# Tracing a minibinder's interface with a TusA family sulfurtransferase

The target was a bacterial TusA family sulfurtransferase, and the starting design was a helical minibinder of 92 residues.

Target sequence: MKFVKDIKADDTLDLVCRMCPLHLLEPGEKLACMKEGQVLEVLTDYDGALEDIPSWCEKCGQEFIGIEEDEDCYKLYIRKKKGNGDGKESVSG

Starting design: SNAREAISYLIDVIRRPGGSDNRAVRYLKIILVLGEAETLEELARRLRGVRVSRELRAMMMAAVRDRLERTSDPDRRRAIRRILRVVEALPN

A model of the two together, with the target as the first chain:
């Protein structure tokens, strides 16, 4: 069970649909810009994310830290783990 | 590692005067999706006798039934069925 509190994130991806006209940014795009060990916070009111994000993390080799409930949404925390040795970068998506 | 804490938050939200039914259902959905069979059995035990409105009970029943239909693991299924029976019997 990965229910968490007080997780400090290095970046936030807000997927709660409001006045934001932009496409939802996938966690993969945000994580591609982050360093191994950094934490991404994903905000969403979509119940399906509770299954989809942990499954995606397992499939892609990222660490799913856990979920926190906020007053109006879920907060899902992902640690970037798909790392390499030093000196190599991902050049393609 | 925070299974008991997640269940405690659910129960606290249900018991709060003016508590949010949507928050309670979100906590329930988190536990149902992420809980191992042991956590789900503890949820069934901890929910016994908790007072809920007819409306909240209906929302909880819907969430539990939906999870049962999407769960194939026998141990989890057994625990979820137990939760369903407990929720159906919750007092007003």
């Amino acid at each position: 069970m990965k229910f968490v509190k007080d997780i400090k994130a290095d970046d936030t991806l807000d997927l709660v649909c409001r006045m934001c006209p932009l496409h939802l940014l996938e966690p993969g795009e945000k994580l591609a810009c982050m360093k191994e060990g950094q934490v991404l916070e994903v905000l969403t009111d979509y119940d399906g994310a509770l299954e989809d994000i942990p499954s995606w993390c397992e499939k892609c080799g990222q660490e799913f830290i856990g979920i926190e409930e906020d007053e109006d949404c879920y907060k899902l925390y992902i640690r970037k783990k798909k790392g390499n040795g030093d000196g190599k970068e991902s050049v393609s998506g | 590692s925070n299974a008991r804490e997640a269940i405690s938050y659910l129960i606290d939200v249900i018991r709060r005067p003016g508590g949010s039914d949507n928050r309670a259902v979100r906590y329930l959905k988190i536990i149902l999706v992420l809980g191992e069979a042991e956590t789900l059995e503890e949820l069934a035990r901890r929910l016994r006798g908790v007072r809920v409105s007819r409306e909240l009970r209906a929302m909880m029943m819907a969430a539990v039934r939906d999870r049962l239909e999407r769960t194939s693991d026998p141990d989890r299924r057994r625990a979820i069925r137990r939760i369903l029976r407990v929720v159906e019997a919750l007092p007003n």

All structures and binding changes here came from computer prediction, with nothing measured in the lab.

The binder's first helix lay against the target's N-terminal loop, around Met1 and Phe3. Its second helix crossed the target's Leu50, Ile67 and Tyr74 and met acidic Asp47 and Glu69, while its fourth reached target Glu51. Each variant added swaps to the baseline, the best design so far. Swaps always name binder positions.

## The helical face

The first variant combined A3F, A6L, Y9M and I30D. Ala3 had touched target Met1, Ala6 Phe3, and Tyr9 Phe3 and Lys5, while Ile30 sat among Leu50, Ile67, Glu69 and Tyr74. The prediction marked this variant as strongly affinity-lowering, and no reliable pose emerged. Burying a carboxylate in a largely hydrophobic patch beside Glu69 was a plausible cause, though untested alone.

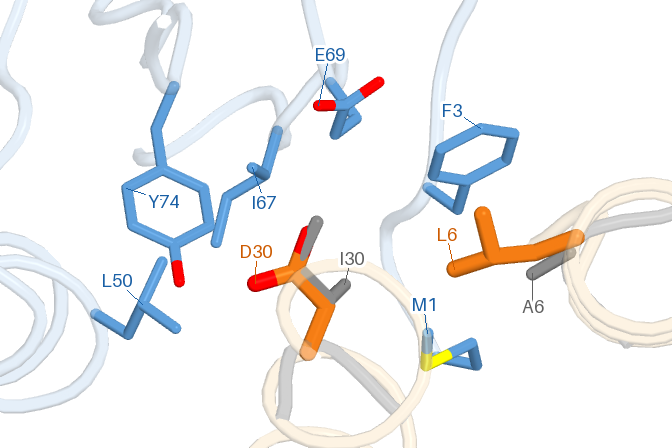
I30D and A6L laid onto the baseline's pose near target Phe3, Leu50 and Ile67, with old side chains gray, new ones orange and target residues blue. In every panel, a dashed line is a polar contact in that particular model; the description keeps to bonds found in a majority of the models.

Next came A3G, R23Q and R67E. Ala3 had contacted target Met1, and the arginines had formed salt bridges with Glu69 and Glu51, respectively. The result was a much looser predicted binder, with no dependable placement. Position 67 may have turned from attracting Glu51 to repelling it, and glycine can weaken a helix.

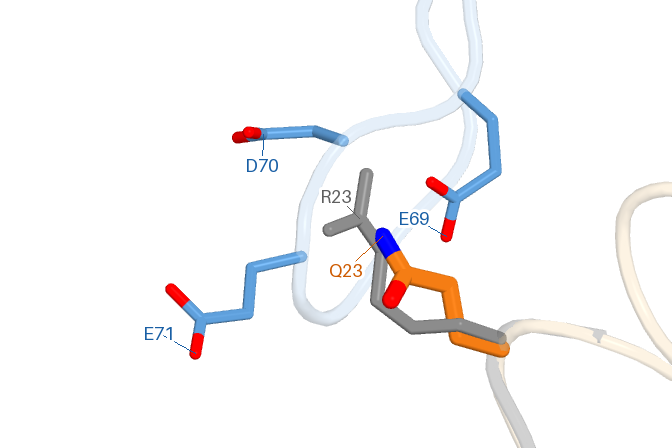
R23Q laid onto the baseline's pose beside target Glu69 and Glu71.

S1D, A3P and I31T surrounded target Met1, which Ser1 had grazed and Ala3 and Ile31 had rested against. With these in place, the binder was expected to bind far worse. Its pose was uncertain. Proline might have reshaped the helix's start, and threonine offered methionine less hydrophobic surface.

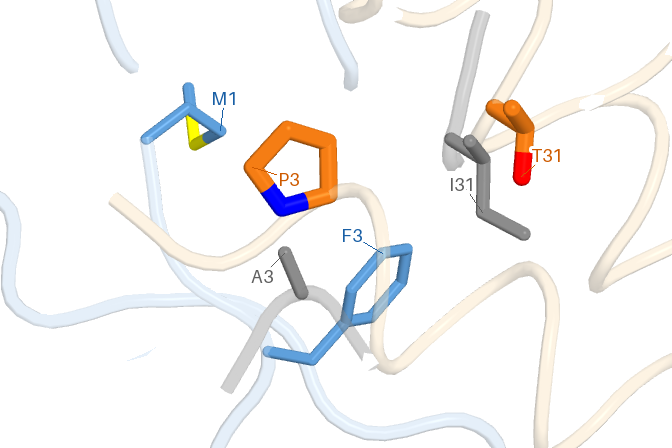
A3P and I31T near target Met1 and Phe3.

R23L, L34V and R70Y replaced the arginine paired with target Glu69, a leucine touching Met1 and Ile67, and an arginine skimming Glu51. This form was predicted to grip far less tightly and could not be placed reliably. Valine's shorter reach and weaker helix preference may have contributed. The starting design remained the baseline.

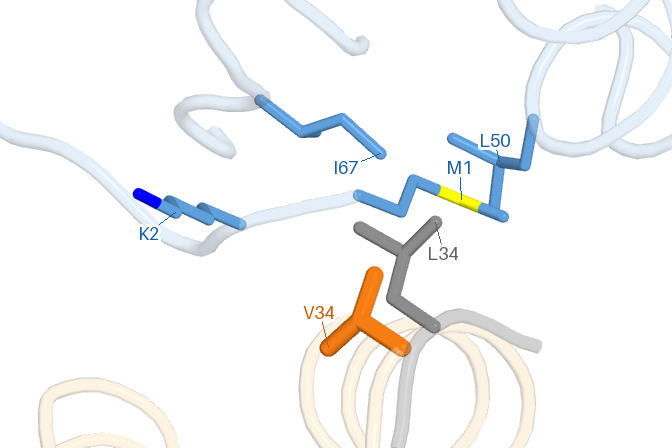
L34V near target Met1, Leu50 and Ile67.

## The acidic edge and its neighbors

N22R, R23S and R26N changed the start of helix 2. Asn22 had lacked a steady partner, both arginines had formed salt bridges with target Glu69, and Arg26 had also touched Asp72 and Tyr74. Here the computed call was binding sharply up, and all three swaps entered the baseline.

Ser23 now hydrogen-bonded to target Glu69, and Asn26 to Glu69, Tyr74 and the Asp72 backbone. Arg22 lay against Asp72, which also gained a hydrogen bond from binder Ser20. Short polar side chains probably fitted this edge more snugly than long, flexible arginines.

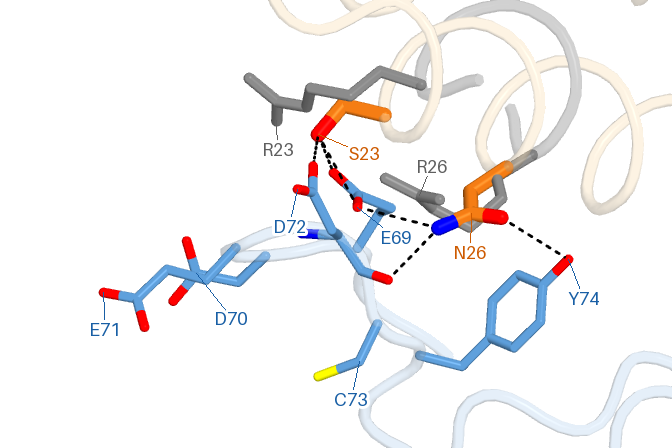
R26N and R23S beside target Glu69, Asp72 and Tyr74.

Y9W, S23E and L34I altered the tyrosine on target Phe3 and Lys5, the serine bonded to Glu69, and the leucine on Met1 and Ile67. The variant was predicted to lower affinity. Trp9 kept the same partners, but Glu23 brought negative charge close to Glu69 and Asp72, a likely penalty. Ile34 left Ile67 for the target's first three residues, and binder Ile31 lost Met1.

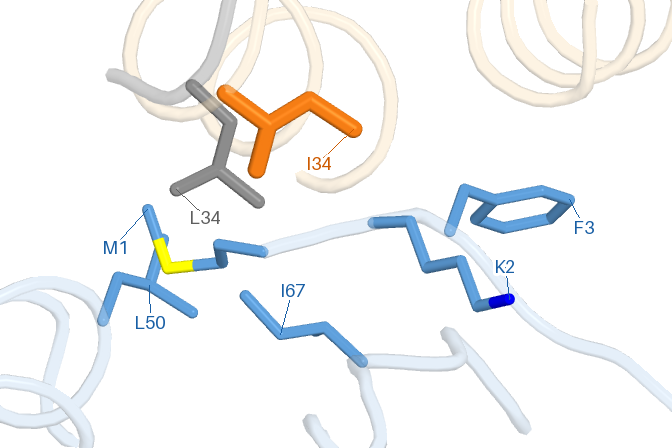
L34I among target Met1, Lys2, Phe3 and Ile67.

R22I, K29R and V33A were evaluated together. Arg22 had touched target Asp72, Lys29 had paired with Asp47, and Val33 had covered Leu50. The model gave a looser binder than the baseline. Ile22 still touched Asp72 and Arg29 kept the salt bridge, but Ala33 had no steady contact. Uncovering Leu50, or removing positive charge near Asp72, could explain the decline.

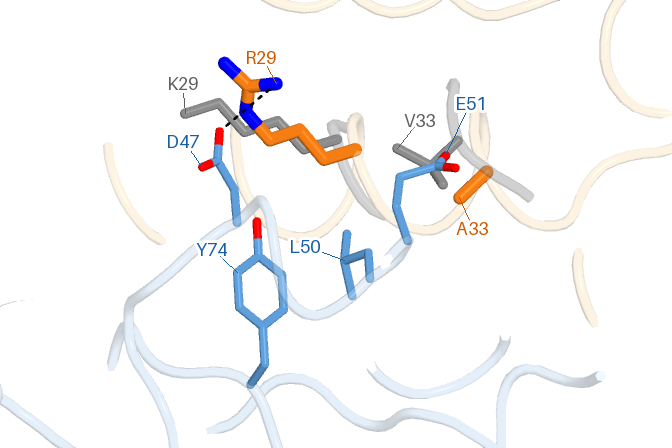
K29R and V33A near target Asp47 and Leu50.

## Along helices 1 and 2

N2L, A6M, S23K and V33R followed. Asn2 had hydrogen-bonded to the backbone of target Phe3, Ala6 had met its side chain, Ser23 had bonded to Glu69, and Val33 had touched Leu50. So modified, the binder was expected to bind much worse. No trustworthy pose was found, perhaps because longer side chains crowded close-fitting sites.

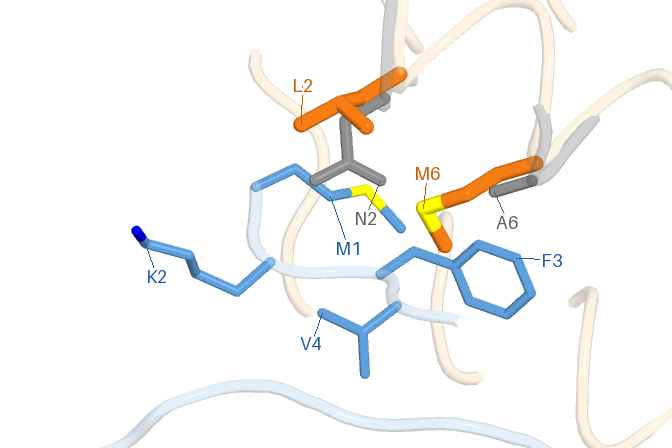
N2L and A6M laid onto the baseline's pose near target Met1 and Phe3.

S23N, Y27H, I31R and L34Y ran along helix 2. Ser23 and Tyr27 had engaged target Glu69, Tyr27 also Phe3, Ile31 Met1, and Leu34 Met1 and Ile67. This form's modelled grip was far weaker, and its position unresolved. A charge at 31 and a rigid ring at 34 may have suited their hydrophobic partners poorly.

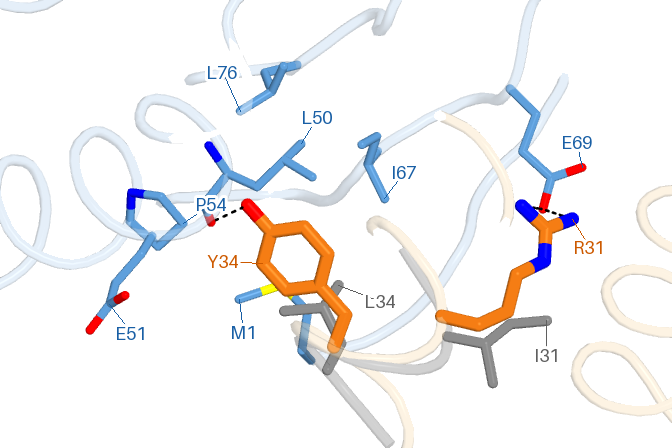
L34Y and I31R near target Met1, Leu50 and Ile67.

E5R, A6S, N26D and K29G affected a light and a firmer contact with target Phe3, the hydrogen bonds around Glu69, and the Asp47 salt bridge, respectively. The predicted call was binding steeply down, without a credible pose. Aspartate lacks asparagine's hydrogen-bond donor and probably repelled Glu69, while glycine could not pair with Asp47.

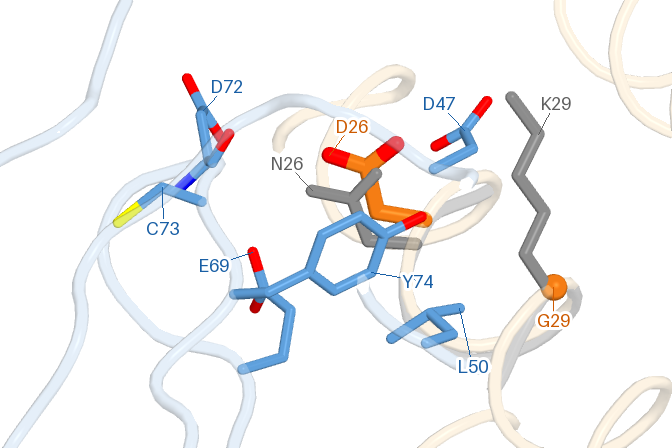
N26D and K29G laid onto the baseline's pose near target Asp47, Glu69 and Tyr74.

E5D, R22H and K29A replaced residues that had brushed target Phe3, touched Asp72 and paired with Asp47. The computation classed this variant as strongly affinity-lowering. His22 stayed on Asp72, but Asp5 had no stable partner, Ala29 only grazed Leu50 and Tyr74, and binder Ile31 lost Met1. The missing salt bridge was a likely contributor. The baseline stayed unchanged.

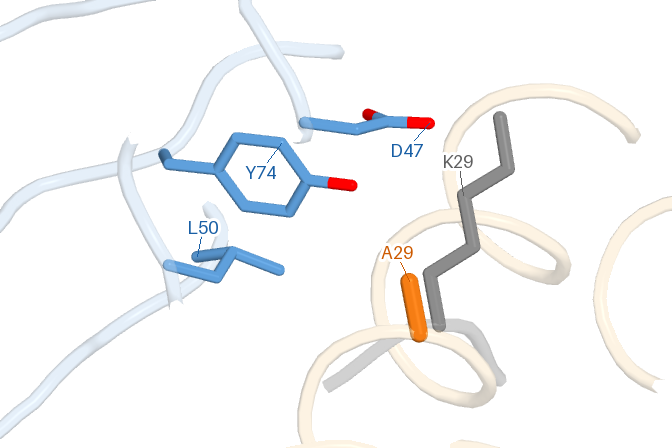
K29A near target Asp47, Leu50 and Tyr74.

## Around the target's Phe3, Ile67 and Glu69

S8D, Y27L, L34M and R81E came next. Ser8 and Arg81 had made no lasting contacts. Tyr27 had touched target Phe3 and Glu69, hydrogen-bonding to the latter's backbone, and Leu34 had bridged Met1 and Ile67. The result was a tighter predicted binder, which became the baseline.

Leu27 retained both partners without the hydrogen bond, Met34 touched Ile67, and Asp8 and Glu81 stayed out of contact. Binder Tyr9 lost target Lys5. Flexible methionine may have settled more comfortably, but the contacts did not explain the gain.

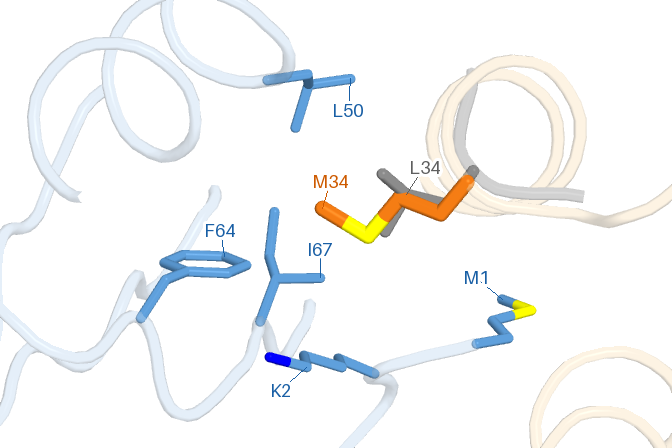
L34M near target Leu50, Phe64 and Ile67.

Y9D, S23R and L27Y changed two residues on target Phe3 and the serine that now bonded to both Glu69 and Asp72. With them, the binder was expected to bind worse. Asp9 traded Phe3 for a salt bridge with Lys5, Arg23 paired with Glu69, and Tyr27 kept leucine's partners. The new charge pairs apparently did not repay the lost packing and serine hydrogen bonds.

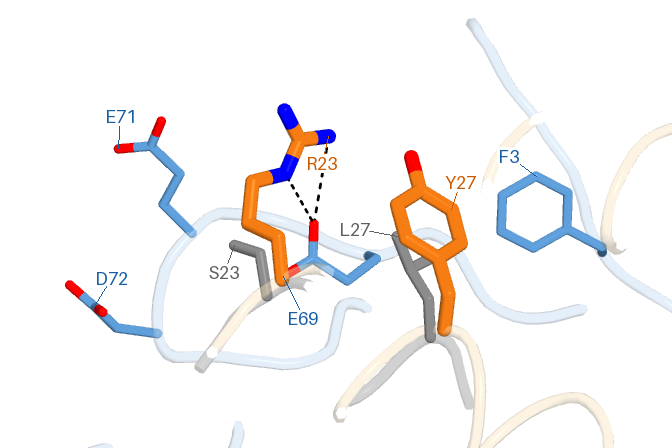
S23R and L27Y beside target Phe3, Glu69 and Asp72.

E5D, A6E and Y9N all faced target Phe3, which Glu5 had skimmed and Ala6 and Tyr9 had pressed against; Ala6 had also touched Met1. This form was modelled to grip much less tightly. Glu6 still met Phe3, but Asp5 and Asn9 had no steady partners. On helix 2, Leu27 lost Phe3, Ile30 and Met34 gained it, and Ile31 lost Met1. Polar groups probably unsettled the target's hydrophobic N-terminus.

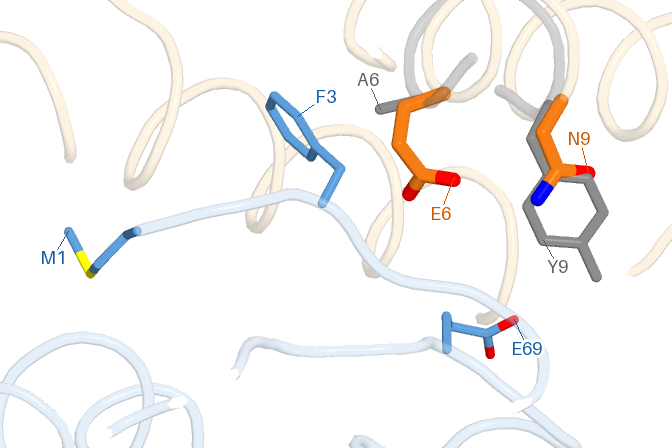
A6E and Y9N near target Met1 and Phe3.

R22N, S23R and N26R restored the starting residues at the positions engaging target Glu69, Asp72 and Tyr74. The computed call was binding down. Both arginines formed salt bridges with Glu69, but Asn22 lost Asp72, as did binder Ser20. This supported the inference that compact hydrogen bonding suited the edge better.

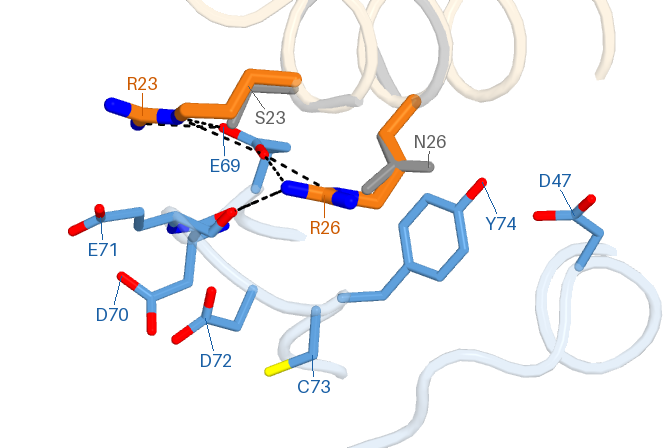
N26R and S23R beside target Glu69, Asp72 and Tyr74.

Y9A, D21V and A79V replaced the tyrosine on target Phe3 and two residues without steady contacts. The variant was predicted to enhance affinity and was carried forward. Ala9 still touched Phe3, neither valine engaged the target, and binder Met34 gained Leu50. A ring at 9 was evidently dispensable, though indirect effects of the valines could have supplied the gain.

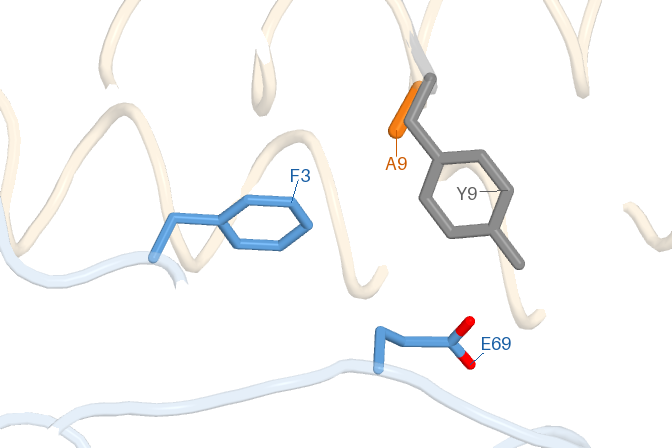
Y9A near target Phe3 and Glu69.

## What the target wants from a binder

That last variant was the overall best, with a confidently modelled interface and far better predicted binding than the start.

Final design: SNAREAIDALIDVIRRPGGSVRSAVNLLKIILVMGEAETLEELARRLRGVRVSRELRAMMMAAVRDRLERTSDPDRRRVIERILRVVEALPN

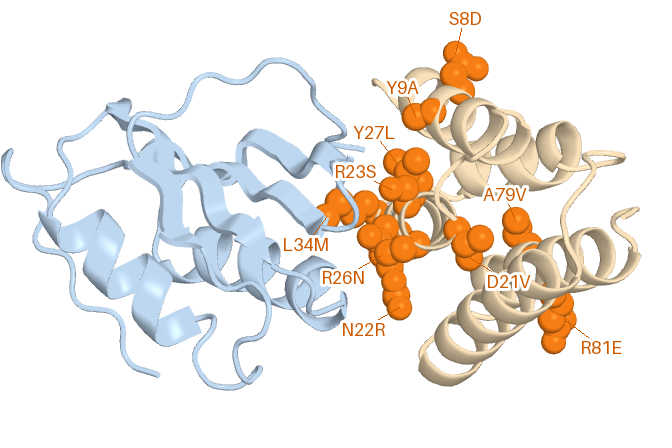
The final complex, with the target pale blue, the binder pale orange and side chains differing from the start as orange spheres.

The predictions favored small nonpolar side chains at binder positions 3, 6 and 9 against target Met1 and Phe3. Larger hydrophobic ones, Leu27, Ile30, Ile31, Val33 and Met34, covered those residues along with Leu50, Phe64 and Ile67. At the target's Glu69, Asp72 and Tyr74, they favored short hydrogen-bonding Ser20, Ser23 and Asn26, with Arg22 alongside. Positive Lys29 and Arg67 paired with target Asp47 and Glu51.

They disfavored acids facing the target's carboxylates, charges on its hydrophobic patches, long arginines at 23 and 26, and side chains too short to reach at 29 and 33. Since every variant combined swaps, these preferences remained inferences about groups of changes.